Scientist: The target is the ATP-binding protein of a bacterial high-affinity branched-chain amino acid ABC transporter.

Its sequence is MLTVRKLDAFYGEIQTLHGIDLDVLEGEVVSVVGANAAGKTTLLNAISGTVERYGRVSFFDQDIGTLPPHAIARHGLVQVPEGRRLFPFMTVRENLELGAFAPHARAHRAESLEKVFDLMPRLRERSGQLAGSMSGGEQQMCAIGRALMAKPRAIMFDEPTLGLAPIMVDVVFKLVRSIKETGITILLVEQNVKHSLAMSDRGYVLENGHIVLSGPAADLLTDPRLKEAYLGG

The starting nanobody, numbered sequentially along its chain, is EVQLVESGGGLVQPGGSLTLSCAASGSISSFLQLAWYRQAPGKKRELVAGIIRSGRTYYMDSVKGRFTISRDNAKNSVYLQMNSLRAEDTAVYYCAALDLLYLDVHDYWGQGTLVTVSS

The two are predicted to dock like this:
């Protein structure tokens, strides 16, 4: 369970997030949607401790708001960053195995790798291939797999479909849905409002660093304010 | 916070040789991957050669047999020996070091050194 209360975040002297309140319940998929520059990446970075932030952030009843990023990651809250950040000169398998860095994850590395390959058979087929030689969509799947290797309690996705061909967008959203079905808690930041809300339990709409709408995803998908602004009609 | 500085570039005849050096301001022994990239004018930056912490090396097809990457952890340096140089090897060459921080890949880059292969 992730709880955010009155979260402010700054890049230098510029405040990017203004008093954010947000919850993600255990086993839940929650989406945060909004336009570019609404503060979506800043929200994830503030939760992960990589930007200046104030307010309260708790994870499974532990205050993580003052912890450094490495301590937050060791609590099982992991982020899949935008940009498919792999080691291009290492193989798919080598990139995946790096995700099992904590002692509890290392103890189950082989088991976790099989689960990743079951979720993403394409990575099994290419496990000996250099990561840099894969398509952008395949690299994104590998980055997600590496996060799963960490045996996370919760995963935060930062625009996992950005820049992908339409076919690969559908593949990545199907993958996120499959991860949800394993019981992992998910916070999903996406510009693709319709797809992300369709797979989510609840959602938040972020505009200019403020939450302006929230509620069950099904209700948001039919909300006139969201339809006019983001859903094409 | 590691700084990388390349040296050894210059003008060389086709068929000639150069050794590029990359000096790091700190230890390179912990980096998961060290590499040389190059960028010719108007072209995308491309991976030329790499060496991972275990010692395994990689080379792009066009340089295999002609270029050799190596590292000296005691001197905090990475080298690229370039033999049998061709006009198409003309580019700015960049040294890069990659590490994993909290499941995120961090990279460090030098400013580059120019290699010109011309008769």
């Amino acid at each position: 369970m992730l709880t955010v209360r009155k979260l402010d975040a700054f890049y230098g002297e510029i405040q990017t997030l203004h008093g954010i309140d947000l919850d993600v319940l255990e086993g839940e998929v929650v989406s945060v949607v909004g336009a570019n520059a609404a503060g979506k990446t800043t929200l994830l970075n503030a939760i992960s401790g990589t930007v200046e932030r104030y307010g309260r952030v708790s994870f499974f009843d532990q205050d993580i708001g003052t912890l450094p990023p490495h301590a937050i990651a060791r609590h099982g809250l992991v982020q899949v960053p935008e940009g498919r950040r792999l080691f291009p000169f290492m193989t798919v398998r080598e990139n995946l195995e790096l995700g099992a860095f904590a002692p509890h994850a290392r103890a189950h590395r082989a088991e976790s790798l099989e689960k990743v390959f079951d979720l993403m058979p394409r990575l099994r087929e290419r496990s000996g291939q250099l990561a840099g030689s894969m398509s952008g969509g395949e690299q994104q799947m590998c980055a997600i797999g590496r996060a799963l290797m960490a045996k996370p309690r919760a995963i935060m996705f930062d625009e996992p479909t950005l820049g992908l061909a339409p076919i690969m967008v559908d593949v990545v959203f199907k993958l996120v849905r499959s991860i949800k079905e394993t019981g992992i808690t998910i916070l999903l930041v996406e510009q693709n409002v319709k797809h992300s809300l369709a797979m989510s339990d609840r959602g938040y709409v972020l505009e200019n660093g403020h939450i302006v709408l929230s509620g069950p995803a099904a209700d948001l998908l039919t909300d006139p304010r969201l339809k006019e602004a983001y859903l094409g009609g | 916070e590691v700084q990388l500085v390349e040296s050894g570039g210059g003008l060389v005849q086709p068929g000639g040789s150069l050794t590029l050096s990359c000096a790091a301001s700190g230890s390179i022994s912990s980096f998961l991957q060290l590499a040389w990239y190059r960028q010719a004018p108007g072209k995308k930056r491309e991976l030329v050669a790499g060496i991972i912490r275990s010692g395994r090396t990689y080379y792009m097809d066009s340089v295999k047999g002609r270029f050799t990457i190596s590292r000296d952890n005691a001197k905090n340096s990475v080298y690229l020996q370039m033999n049998s140089l061709r006009a198409e090897d003309t580019a700015v060459y960049y040294c890069a070091a990659l590490d994993l921080l909290y499941l995120d890949v961090h990279d460090y880059w030098g400013q580059g050194t120019l290699v010109t292969v011309s008769s």

What is the site like?

Colleague: It spans helices, loops and a little strand, mixing hydrophobic and charged residues. Every structure and binding effect discussed here is computed, not measured.

Scientist: What do Gln33Glu and Asp99Val do to the nanobody?

Colleague: Predicted binding is much weaker. Originally, Gln33 in CDR1 lies against target Phe89 and hydrogen-bonds to its backbone, while Asp99 in CDR3 grazes target Phe87. The variant cannot be placed reliably, so its contacts offer no explanation.

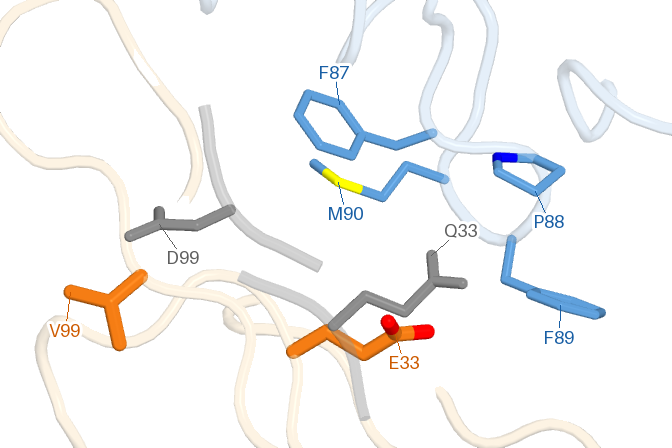
Gln33Glu and Asp99Val near target Phe87 and Phe89, with old side chains gray, new ones orange and target residues blue. Dashes in these pictures mark polar contacts in a single prediction; the discussion ignores those that don't recur across predictions.

Scientist: And Gly50Val, in CDR2?

Colleague: Predicted binding is stronger, making this the reference that further variants build on. Glycine hardly reaches target Phe89, whereas valine rests against it. That hydrophobic contact apparently outweighs losing binder Gln33's hydrogen bond.

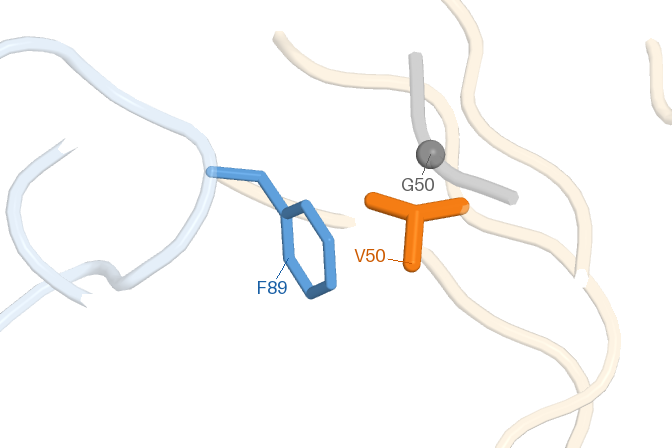
Gly50Val beside target Phe89.

Scientist: What about Val50Tyr, Tyr58His and Asp99Thr?

Colleague: They weaken predicted binding sharply, leaving no trustworthy pose. Binder Val50 and Tyr58 both meet target Phe89 in the reference. Tyrosine at 50 might crowd that ring, but no substitution is isolated.

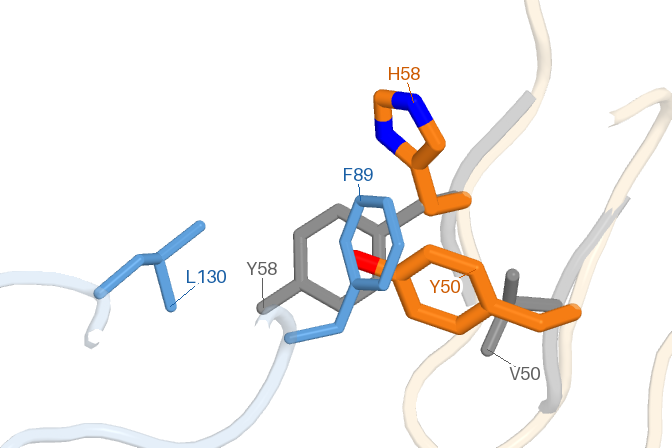
Val50Tyr and Tyr58His overlaid on the reference pose, with target Phe89 and Leu130.

Scientist: Suppose Gln33Glu comes with Asp99Glu?

Colleague: Predicted binding strengthens, and both join the reference. Glu33 turns glancing contacts into packing against target Phe87 and Phe89, and restores the backbone hydrogen bond. Glu99 still only skims target Phe87. Since Glu33 fares badly alongside Val99, an acid at 99 may matter, although that variant also lacks Val50.

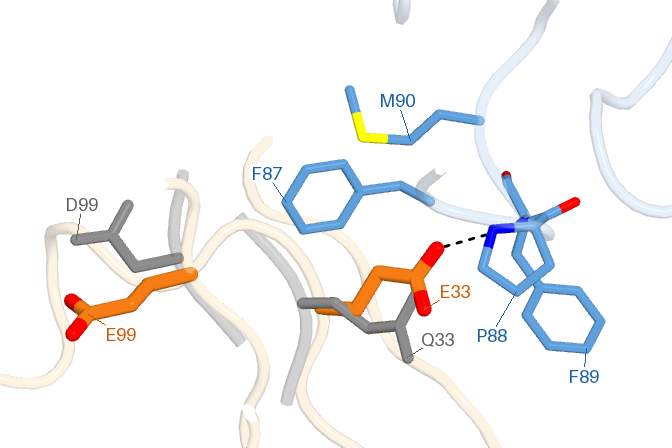
Gln33Glu and Asp99Glu beside target Phe87 through Met90.

Scientist: How do Tyr58Phe, Leu98Trp and Leu100Val fare?

Colleague: Much weaker binding is predicted, with no dependable placement. The reference's two CDR3 leucines touch target Phe87, and Leu100 also reaches the target's own Leu98. Enlarging one and shortening the other may spoil that fit.

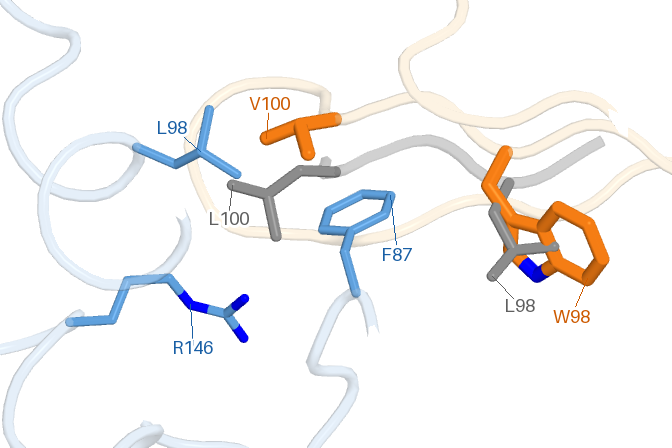
Leu100Val and Leu98Trp near target Phe87, Leu98 and Arg146.

Scientist: And Ile52Met with Glu99Phe?

Colleague: Predicted binding is far weaker. Methionine keeps isoleucine's contacts with target Phe89 and Met90, and Phe99 gains nothing against target Phe87. Binder Glu33, however, loses its hydrogen bond and its Phe87 contact, suggesting an indirect cost.

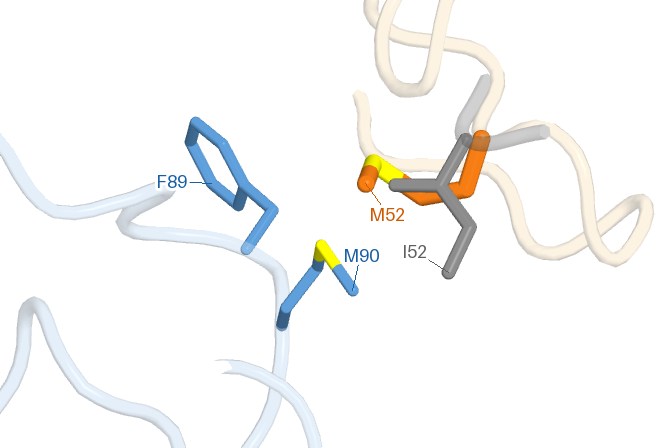
Ile52Met beside target Phe89 and Met90.

Scientist: What happens with Val50Gly, Tyr58Ala and Leu98Lys?

Colleague: Predicted binding becomes much stronger, and all three carry forward. Lys98 reaches target Pro88 as well as Phe87, plausibly using its long hydrocarbon stem. Positions 50 and 58 largely release target Phe89, with Ala58 touching target Leu130 instead. Binder Asp104 leaves target Pro81, but binder Ala35 now meets Phe89, and binder Glu33 and Leu47 meet Pro88. Smaller CDR2 side chains may let this target loop settle closer, so valine's earlier benefit seems to depend on its neighbours.

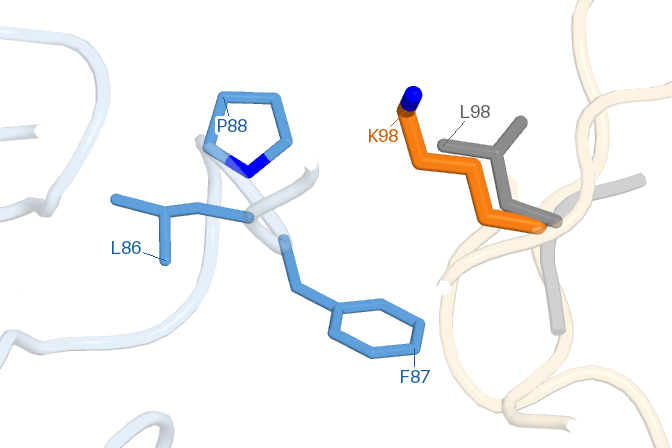
Leu98Lys beside target Leu86, Phe87 and Pro88.

Scientist: What of Leu32Phe, Ala58Tyr and Lys98Tyr?

Colleague: They give far weaker predicted binding and no reliable pose. In the reference, binder Leu32 sits against target Phe87 and Leu98. Three added rings may overcrowd the interface, though their effects cannot be separated.

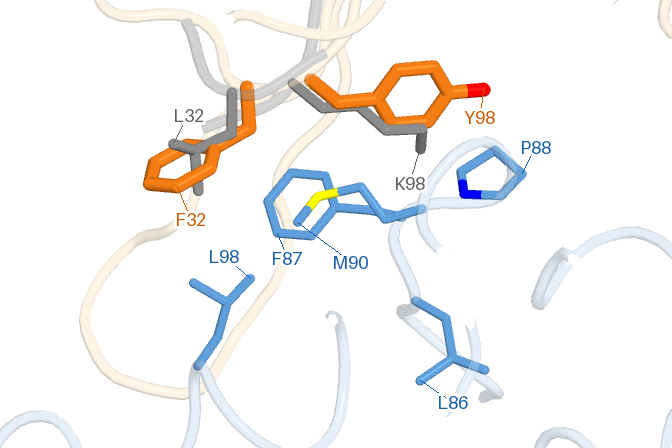
Leu32Phe and Lys98Tyr near target Phe87, Pro88 and Leu98.

Scientist: And Gly50Ile with Val105Trp?

Colleague: Binding is again predicted to be much weaker, with the placement uncertain. Binder Gly50 lies near target Phe89, and Val105 against target Arg85 and Phe87. Either replacement could be too bulky here.

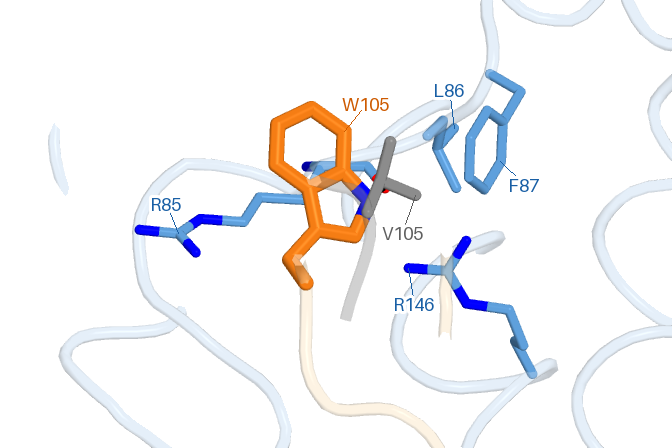
Val105Trp near target Arg85, Phe87 and Arg146.

Scientist: What does Glu33Met do alone?

Colleague: It greatly weakens predicted binding. Methionine still touches target Pro88 and Phe89, but loses Phe87 and the backbone hydrogen bond, while binder Ala35 also loses Phe89. Glutamate's carboxylate, a good acceptor for a backbone NH, probably helps position this loop.

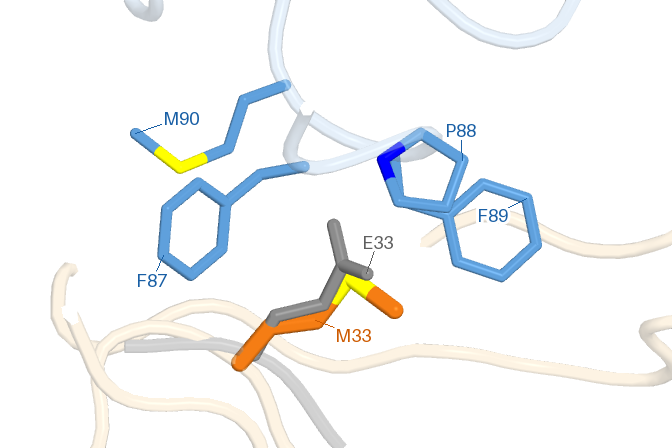
Glu33Met beside target Phe87 through Met90.

Scientist: How about Ile52Phe with Lys98Tyr?

Colleague: Predicted binding comes out far weaker. Phe52 adds target Phe89 to its Met90 contact, and Tyr98 retains lysine's partners. Despite further gains elsewhere, binder Arg56 loses its salt bridge to target Glu94, and binder Leu32 loses target Leu98. The rings may shift the binder unfavorably.

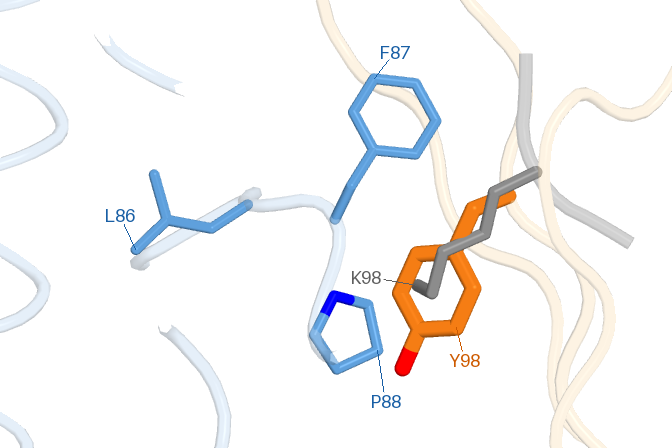
Lys98Tyr beside target Leu86, Phe87 and Pro88.

Scientist: And Lys98Tyr with Leu103Ile and Asp104Asn?

Colleague: Weaker binding is predicted. Tyr98 and Ile103 preserve the existing packing, and Ile103 adds a backbone hydrogen bond to target Arg146. Neutral Asn104 trades a salt bridge with target Arg85 for a hydrogen bond to target Gln79's backbone and contact with target Pro81. Losing the charge pair may outweigh these additions.

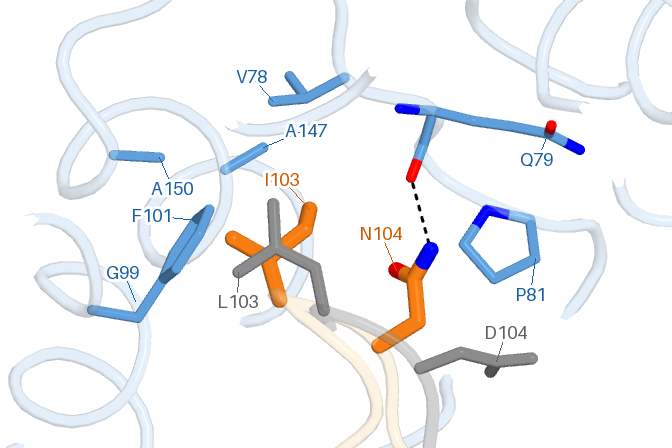
Leu103Ile and Asp104Asn near target Val78, Gln79, Pro81 and Phe101.

Scientist: What about Glu33Ile?

Colleague: Predicted binding is far weaker, and no convincing pose emerges. Isoleucine's branched, nonpolar side chain cannot reproduce glutamate's hydrogen bond to target Phe89, a likely shortcoming shared with methionine.

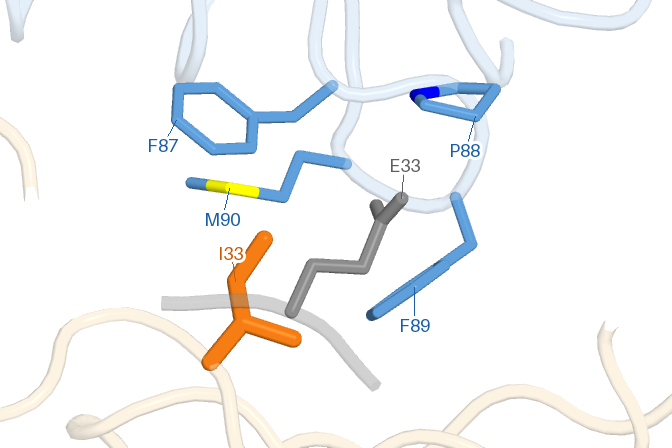
Glu33Ile near target Phe87 through Met90.

Scientist: And Glu33Met combined with Asp104Trp and Val105Asn?

Colleague: Together they make predicted binding much weaker. Trp104 lies along target Gln79 to Pro81, and Asn105 hydrogen-bonds to target Arg85's backbone. That apparently cannot replace the binder's Glu33 hydrogen bond, its Asp104 salt bridge and some packing by Ala35 and Lys98.

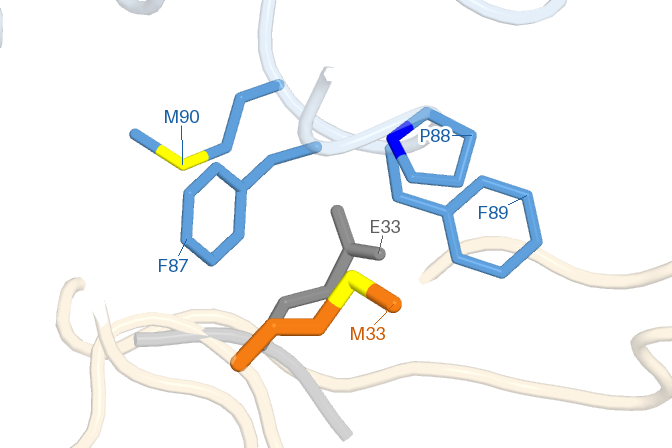
Glu33Met in this variant, with target Phe87 through Met90.

Scientist: What do Tyr102Val and Val105Glu do?

Colleague: They weaken predicted binding. Val102 keeps target His70 and adds target Pro69. Glu105 loses target Phe87 and touches target Arg85 without forming a salt bridge, so it may sacrifice hydrophobic contact for little return.

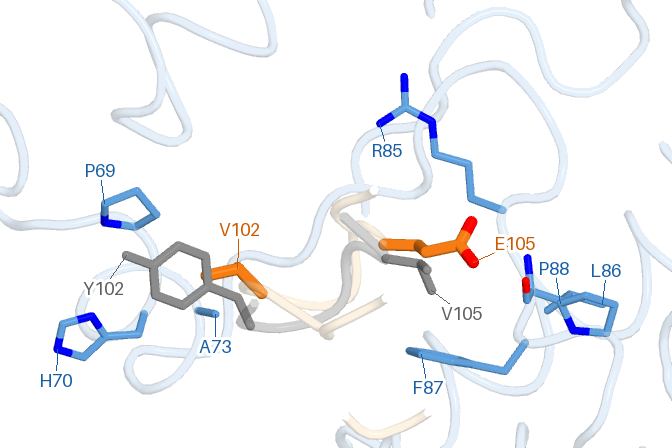
Val105Glu and Tyr102Val near target Pro69, His70, Arg85 and Phe87.

Scientist: Which design is best overall?

Colleague: The reference carrying Gln33Glu, Tyr58Ala, Leu98Lys and Asp99Glu, with glycine restored at 50. Its modelled interface is confident, and its predicted binding is much stronger than the starting nanobody's.

Its sequence is EVQLVESGGGLVQPGGSLTLSCAASGSISSFLELAWYRQAPGKKRELVAGIIRSGRTAYMDSVKGRFTISRDNAKNSVYLQMNSLRAEDTAVYYCAAKELLYLDVHDYWGQGTLVTVSS

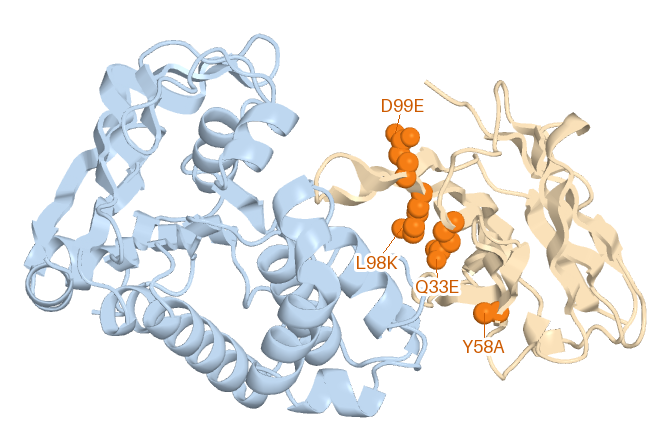
The final complex, with the target pale blue, the binder pale orange and side chains differing from the start as orange spheres.

Scientist: So what does this target want from a binder?

Colleague: The predictions favor a close fit around target Phe87, Pro88 and Phe89. The clearest preference is binder glutamate at 33, which both packs and hydrogen-bonds. Small residues at 50 and 58 with lysine at 98 are favored as a set.

Around these, the best binder keeps aliphatic side chains at 32, 100 and 105 against target Phe87, at 52 against target Met90, and at 103 against target Val78, Phe101 and Ala147. Binder Arg56 and Asp104 pair with target Glu94 and Arg85, respectively.

The predictions disfavor nonpolar replacements at 33. More tentatively, because those substitutions come in groups, they argue against removing the acid at 99, breaking either salt bridge, or adding bulky rings around the target loop.